# Shaping a minibinder to an aromatic loop of a DUF4136 protein

This site on a DUF4136 domain-containing protein from the Bacteroidota/Chlorobiota group poses a mixed chemical problem. A long loop interleaves aromatic rings with charged and polar groups, so a binder must cover greasy surface without stranding the hydrogen-bonding partners beside it.

Target sequence: MINCAGSRQTDAEFQEVKTEVINNEFNIVFNSTISALREQGFYVNLIDKLQGQISAEYRFTRNSDFNGDFFEGYNPRAATSMRIDASLKELNNNRTFIEITLLESFPPPQTSYNIRIDEGSTRVVRRSHQYDTIFMEIKTRAEQSGADS

Starting 92-residue minibinder: QKPINLLPFLHLRLDLESAEEAFKKDREKYYNLAMILFNQLKEYFEGDSERLKKVKEKEKEFKEAYKKKDYKKLAKIFLQGFNTARRALAQQ

Backbone model:
């Protein structure tokens, strides 16, 4: 009788997952974000400091498909790329706000020849632990940059 | 259960030769990365006893290869694990 309202992530909860306040000044956080994305293997394809925007992409190579997986069988559709869009805003001289959106892209379904459902699909990642990973890398680099030695 | 997170692995060169060299150069670091990967797979497949059993079997094979310093086998199992996780991500 009772709906399982607590089993689904709310939009407010997702907003908290994809946002952080980092205790450093804007230029350090902005550059630390670029460095974190590059070190994780992403290609940064948009850097706009005036608007506080960074975008990066990772494309999965097909060379790994040659080795198979643990289950060997039908070859299911696998993600073709991941994209990260970061929006940064200065809060004050010591604090920067970041919002990150992580996206996954998949090939179009191939049900018959010449079916064009779209060029594929892209979905927003809502899982918190991936965002936690990204933010930890940014924070670590911001701390290292702030400690000039 | 925690879903699959590939981000820790994306900086790696994911071909057999590069993975073999990585395990040779820093065995302990890449063993720890592999254990993170196996733990994710075990958590993901917790409700699927057949697949979970296979993941545990591959983890055992990996640990035996680690003791024998069989770097080619370490690399192959790791890349198969990565592909398993990548395909699991598509099913989420």
């Amino acid at each position: 009788m009772i709906n399982c309202a607590g089993s689904r992530q709310t939009d407010a909860e997702f907003q908290e997952v994809k946002t952080e306040v980092i205790n450093n000044e804007f230029n350090i956080v902005f550059n630390s974000t670029i460095s974190a994305l590059r070190e994780q293997g992403f290609y940064v394809n948009l850097i706009d400091k005036l608007q506080g925007q960074i975008s990066a992409e990772y494309r999965f190579t097909r060379n790994s498909d040659f080795n198979g997986d643990f289950f060997e069988g039908y070859n299911p559709r696998a993600a073709t790329s991941m994209r990260i869009d970061a929006s940064l805003k200065e809060l004050n001289n010591n604090r920067t706000f970041i919002e990150i959106t992580l996206l996954e892209s998949f090939p179009p379904p191939q049900t018959s020849y010449n079916i064009r459902i779209d060029e594929g699909s892209t979905r927003v990642v809502r899982r918190s632990h991936q965002y936690d990973t990204i933010f930890m890398e940014i924070k670590t680099r911001a701390e290292q940059s702030g400690a000039d030695s | 259960q925690k879903p699959i997170n590939l981000l820790p692995f994306l900086h790696l060169r994911l071909d057999l030769e590069s993975a073999e060299e990585a395990f040779k150069k820093d065995r302990e670091k890449y063993y720890n990365l592999a254990m993170i990967l196996f733990n994710q797979l075990k958590e993901y497949f917790e409700g699927d006893s057949e697949r979970l059993k296979k993941v545990k079997e591959k983890e055992k094979e990996f640990k035996e290869a680690y003791k024998k310093k069989d770097y080619k086998k370490l690399a192959k199992i790791f890349l198969q694990g990565f592909n398993t996780a990548r395909r699991a991500l598509a099913q989420q």

The binder's N-terminal loop lies along target Q40, F42 and H129–I134. Its helices 2, 3 and 4 surround target F70 and F71, and helix 4 continues past target F60 toward F106. Each round modifies the incumbent, the best design so far. All structures and binding outcomes here come from computation, not measurement.

## Helix 4 and the long target loop

Round 1 introduces R87→Y in helix 4, and the variant is predicted to perform better against the target than the starting design. The arginine forms a salt bridge with target D69, hydrogen-bonds to N75 and touches P76. The tyrosine instead lies against target D69, Y74, N75 and A78 and hydrogen-bonds to D65. A broad ring with a polar tip seems to suit this mixed surface, and Y87 is carried forward.

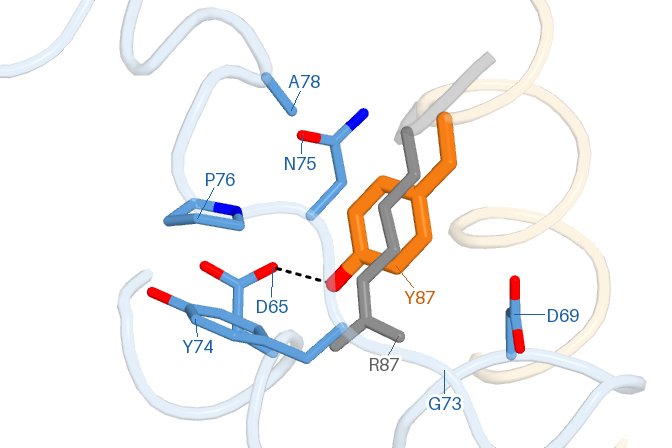
R87→Y near target D65, D69, Y74 and N75, with the old side chain gray, the new one orange and target residues blue. Throughout, dashed lines are the polar contacts of just the one model drawn; a bond that most other predictions lack is treated as absent in the text.

Round 2 tests the neighboring R86→L, which looks like a far worse binder than the incumbent in the model. In the starting complex, the arginine covers target F60 and A78, pairs with D65 and hydrogen-bonds to the A79 backbone. The leucine variant has no reliable placement, suggesting that a short, branched hydrocarbon cannot replace this long, flat-ended side chain.

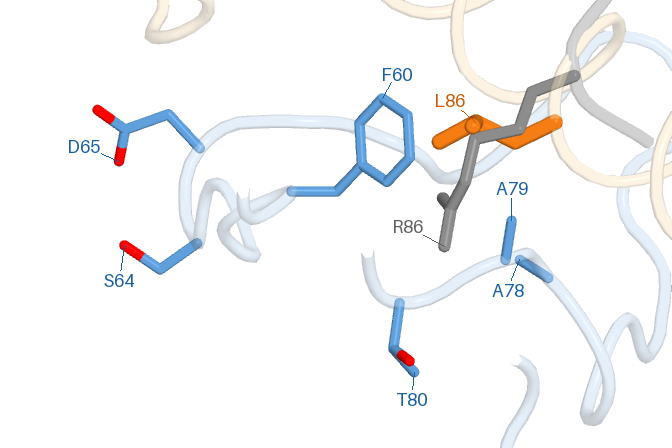
R86→L with target F60, D65, A78 and A79.

## The N-terminal loop and the tip of helix 4

In round 3, according to the prediction, R13→Y makes the binder better at holding the target. This loop arginine has no consistent partner, whereas tyrosine rests on target F60 and S64 and hydrogen-bonds to the F66 backbone. Binder K76 and N83 also engage target F66, although binder H11 loses its backbone bond to target Q40. The added coverage plausibly explains the gain, and Y13 joins the incumbent.

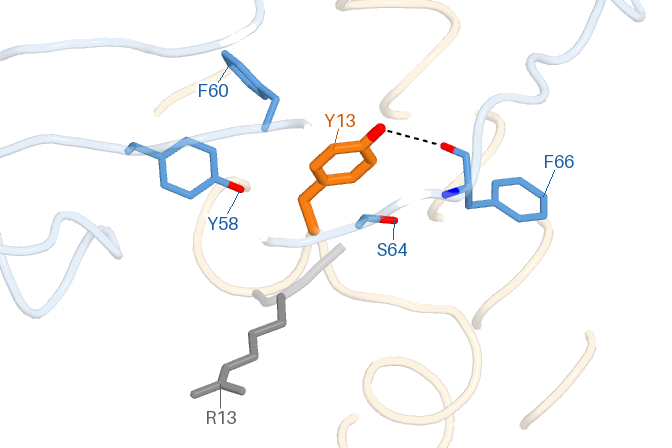
R13→Y with target F60, S64 and F66, the old binder laid onto the new pose.

Round 4 makes L89→M near the end of helix 4, and the variant is computed to be a weaker binder than the incumbent. Leucine only grazes target R127, and methionine only grazes E104 and Q130. The flexible side chain finds no firm seat, but such faint contacts hardly explain the decline.

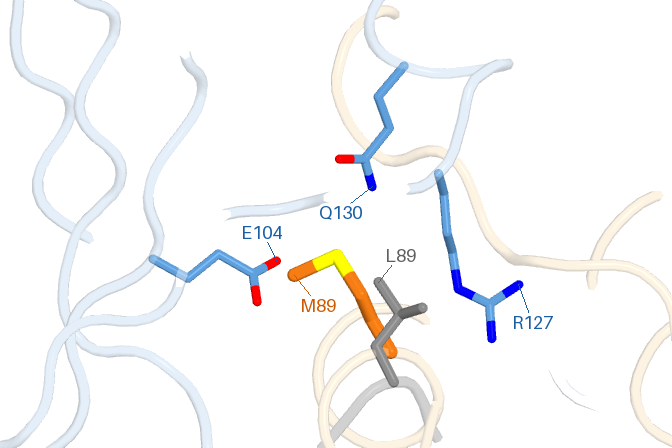
L89→M with target E104, R127 and Q130.

In round 5, the loop substitution H11→Q compromises predicted affinity. Histidine brushes target E39, Q40 and G41, while glutamine hydrogen-bonds to the E39 backbone. However, binder N5 stops packing against target Q130, and binder L6 leaves target F60. The new bond may come at the cost of the loop's wider fit.

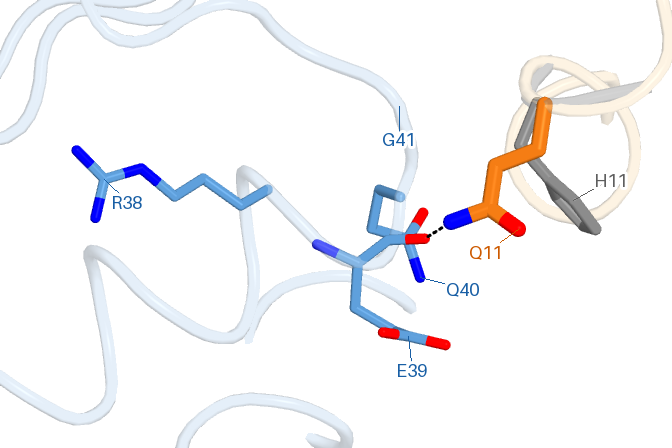
H11→Q with target E39, Q40 and G41.

Round 6 combines L10→V with R86→K, and the variant is expected to perform far worse than the incumbent. Binder L10 nestles among target F42, Y58, F60 and M82, and R86 still spans target F60 and A78. No dependable complex emerges after the change. Valine shortens the reach into a hydrophobic patch, and lysine keeps the charge without the flat guanidinium group, so either could be responsible.

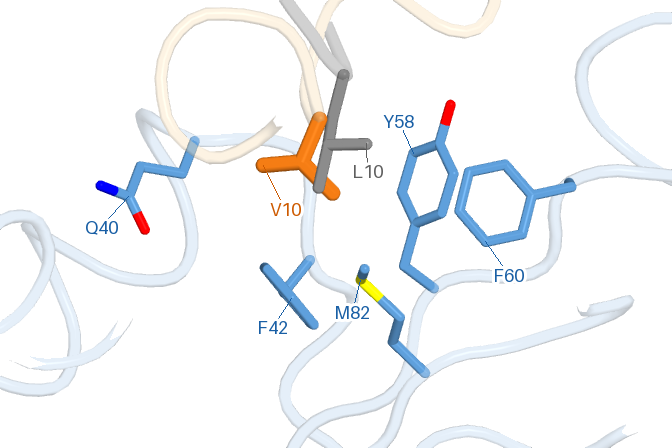
L10→V with target F42, Y58, F60 and M82, the variant laid onto the earlier design's pose.

## Around target F66, H129 and F70

Round 7 reverses a charge in helix 4 with K76→E, and the modelled variant looks like a worse binder than the incumbent. Lysine lies against target F66, while glutamate keeps no stable contact. Binder L79 and N83 also leave that residue. Lysine's longer hydrocarbon stem and positive charge probably suit an aromatic ring better than a carboxylate does.

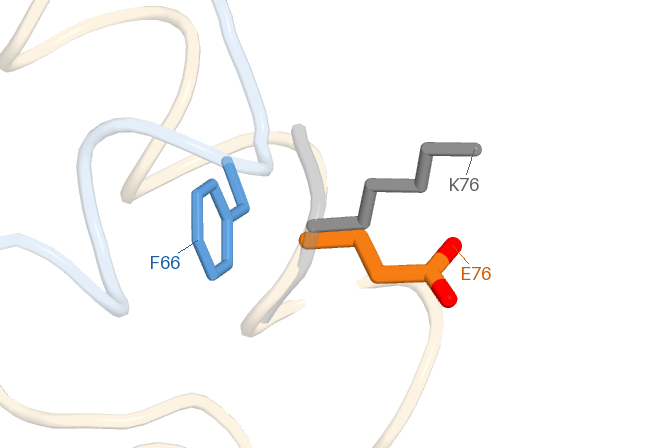
K76→E with target F66.

In round 8, the prediction is that I4→E makes the binder far worse at holding the target. This loop isoleucine contributes a backbone hydrogen bond to target H129, and the variant cannot be placed with confidence. Glutamate could make the same bond, so the contacts leave the result unexplained. The charge may disturb the loop's own shape.

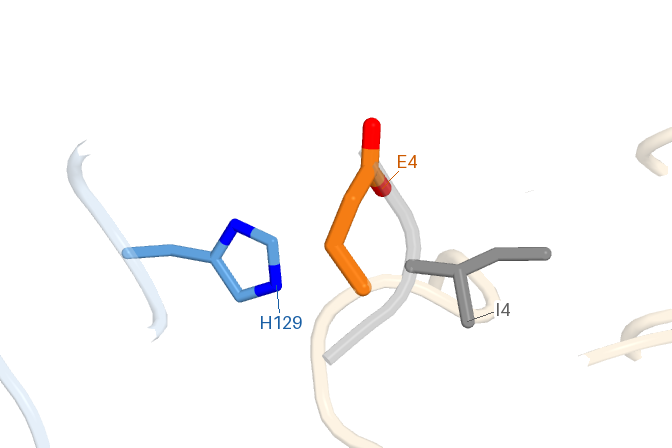
I4→E with target H129.

Round 9 trims helix 4 with I77→V, and the variant is about the same as the incumbent in predicted binding. Both side chains touch target F70, so the extra carbon appears dispensable. Binder contacts also shift from target F66 to N67, as in rounds 4 and 7, so that shift alone is unlikely to explain those declines. The incumbent keeps I77.

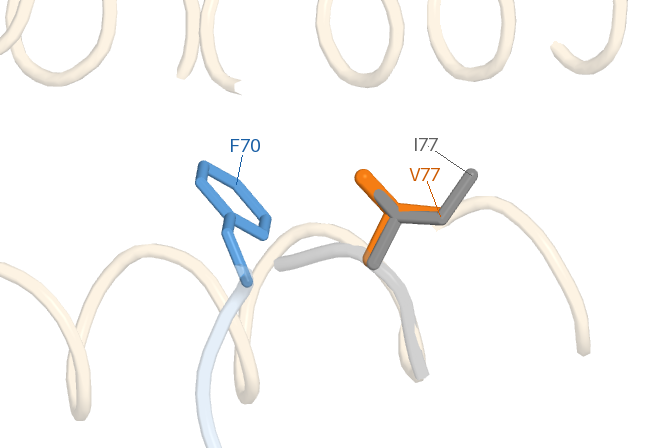
I77→V with target F70.

## The surfaces at target Y74 and F60

Round 10 pairs Y87→R with L89→F, which together severely compromise computed affinity. Beforehand, binder Y87 covers target D69, Y74, N75 and A78, while L89 just reaches target R127. Afterward, the model settles on no reliable arrangement. The reversion gives up the ring introduced in round 1, and phenylalanine may crowd the helix tip, but their effects cannot be separated.

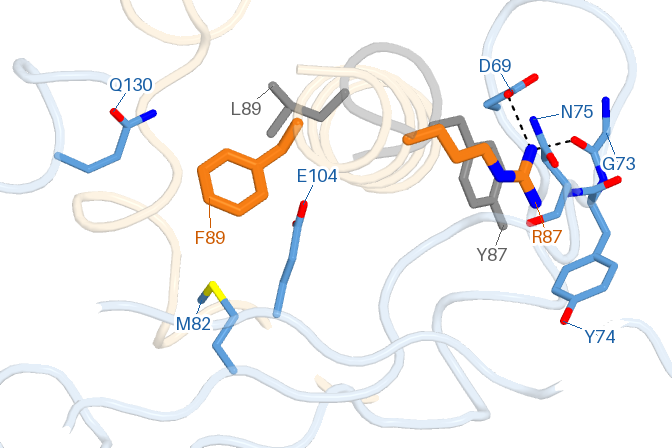
Y87→R and L89→F with target D69, Y74, N75 and E104.

Round 11 joins Y13→S with R86→W, and the variant is predicted to outperform the incumbent. Serine relinquishes the tyrosine's contacts with target F60, S64 and F66. Tryptophan preserves the arginine's contacts with target F60, A78 and the A79 backbone, and adds packing against R62. Binder H11 also regains its backbone bond to target Q40. Like arginine, and unlike leucine or lysine, tryptophan offers a flat group that donates hydrogen bonds, which may be what position 86 needs. Neither substitution is tested alone, so credit belongs to the pair, and both are carried forward.

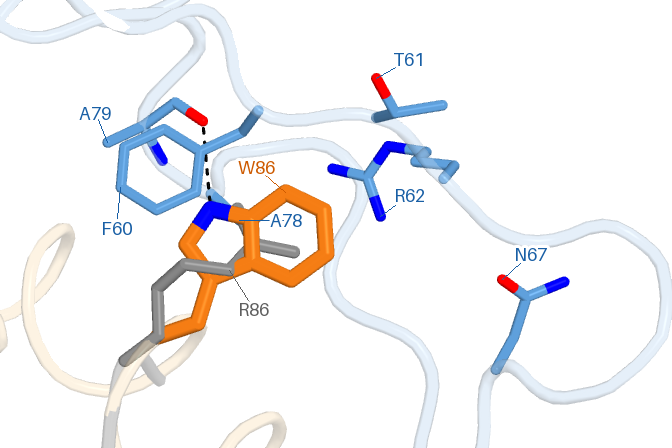
R86→W with target F60, R62, A78 and A79.

Round 12 brings N5→F and F82→K, and in the model this variant looks like a far worse binder than the incumbent. Binder N5 sits against target H129 and Q130 and hydrogen-bonds to T133, while binder F82, in helix 4, meets target F60. The variant yields no trustworthy complex. One change removes a polar side chain and the other replaces a ring with a charge, and either might be costly.

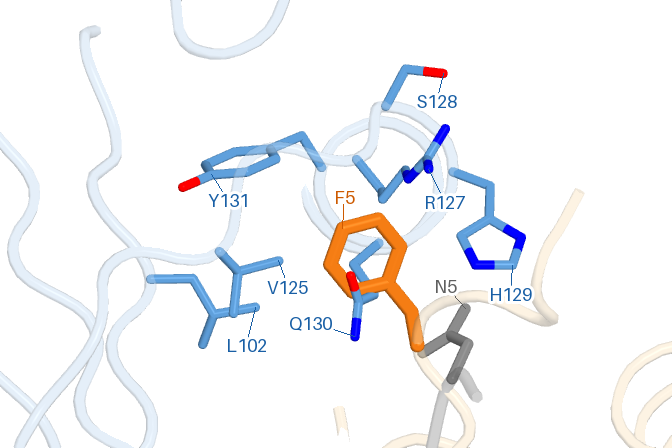
N5→F with target H129 and Q130, the variant laid onto the earlier design's pose.

In round 13, Y87→A is predicted to leave the binder much worse at holding the target. Alanine still touches target Y74 but loses the tyrosine's contacts with D69, N75 and A78. Binder W86 also parts from target R62. Together with round 1, this suggests that the ring's broad coverage matters.

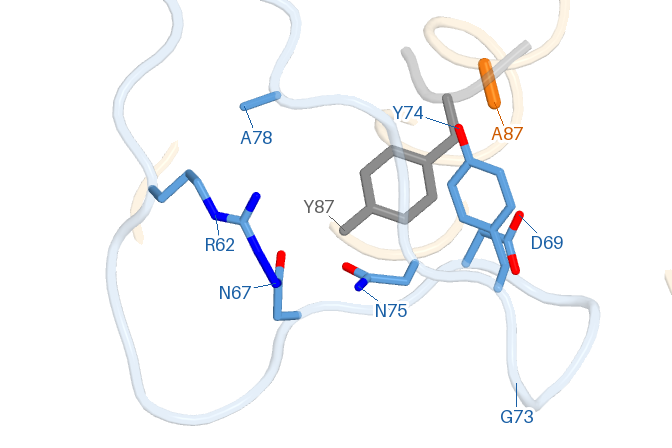
Y87→A with target D69, Y74, N75 and A78.

## Where helix 4 meets target F106 and F70

Round 14 tests L89→T, and the variant is essentially no different from the incumbent in computed binding. Leucine now rests on target E104 and F106, with a backbone hydrogen bond to R123, and threonine retains only that bond. The packing seems to add little, and the incumbent keeps L89.

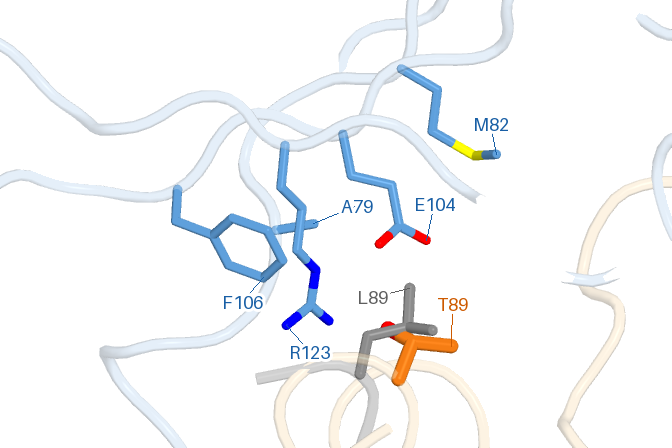
L89→T with target E104, F106 and R123.

In round 15, T84→R sharply compromises predicted affinity. Threonine fits against target F70 and F71 and hydrogen-bonds to the F70 backbone. The arginine variant has no well-defined binding position, probably because a long, charged side chain cannot fit where the binder encloses these rings.

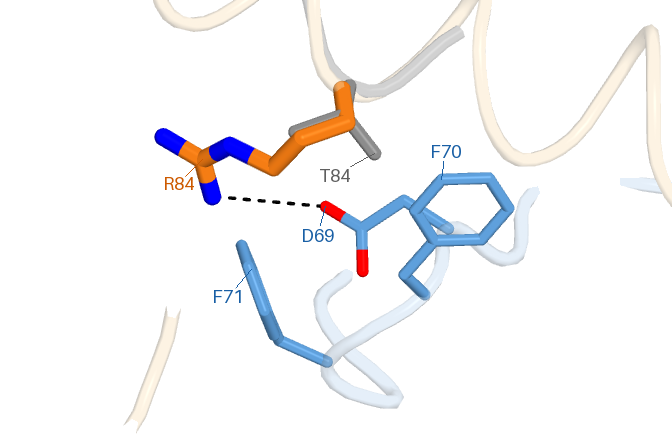
T84→R with target D69, F70 and F71.

## The interface as a whole

The best design comes from round 11 and differs from the start by R13→S, R86→W and R87→Y. Its complex is modelled with confidence, and it is predicted to bind far better than the starting design.

Its sequence: QKPINLLPFLHLSLDLESAEEAFKKDREKYYNLAMILFNQLKEYFEGDSERLKKVKEKEKEFKEAYKKKDYKKLAKIFLQGFNTAWYALAQQ

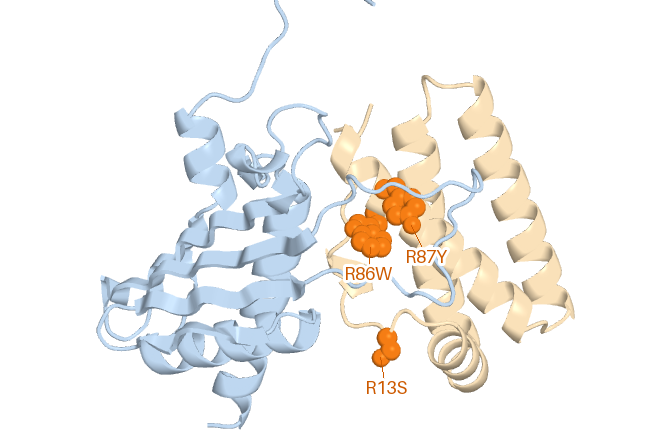
The whole final complex, with the target pale blue, the binder pale orange and the side chains that differ from the start as orange spheres.

The predictions favor large, flat side chains with hydrogen-bonding ability in helix 4: tyrosine at binder position 87, over target D69, Y74 and N75, and tryptophan or arginine at 86, beside target F60 and A78. They also favor compact, polar T84 within the cradle that binder F38, L41, F45 and I77 help form around target F70 and F71.

In the binder's loop, the modelled interface uses hydrophobic L7 and L10 against target F42, and polar N5 against T133, while binder F82 helps cover target F60. Support for these residues comes only from contacts or paired substitutions. Position 77 tolerates valine and 89 tolerates threonine, while position 13 needs no target contact when W86 is present.

The predictions argue most strongly against leucine at binder position 86, alanine at 87, arginine at 84 and glutamate at 4. They also disfavor glutamine at 11, glutamate at 76 and methionine at 89.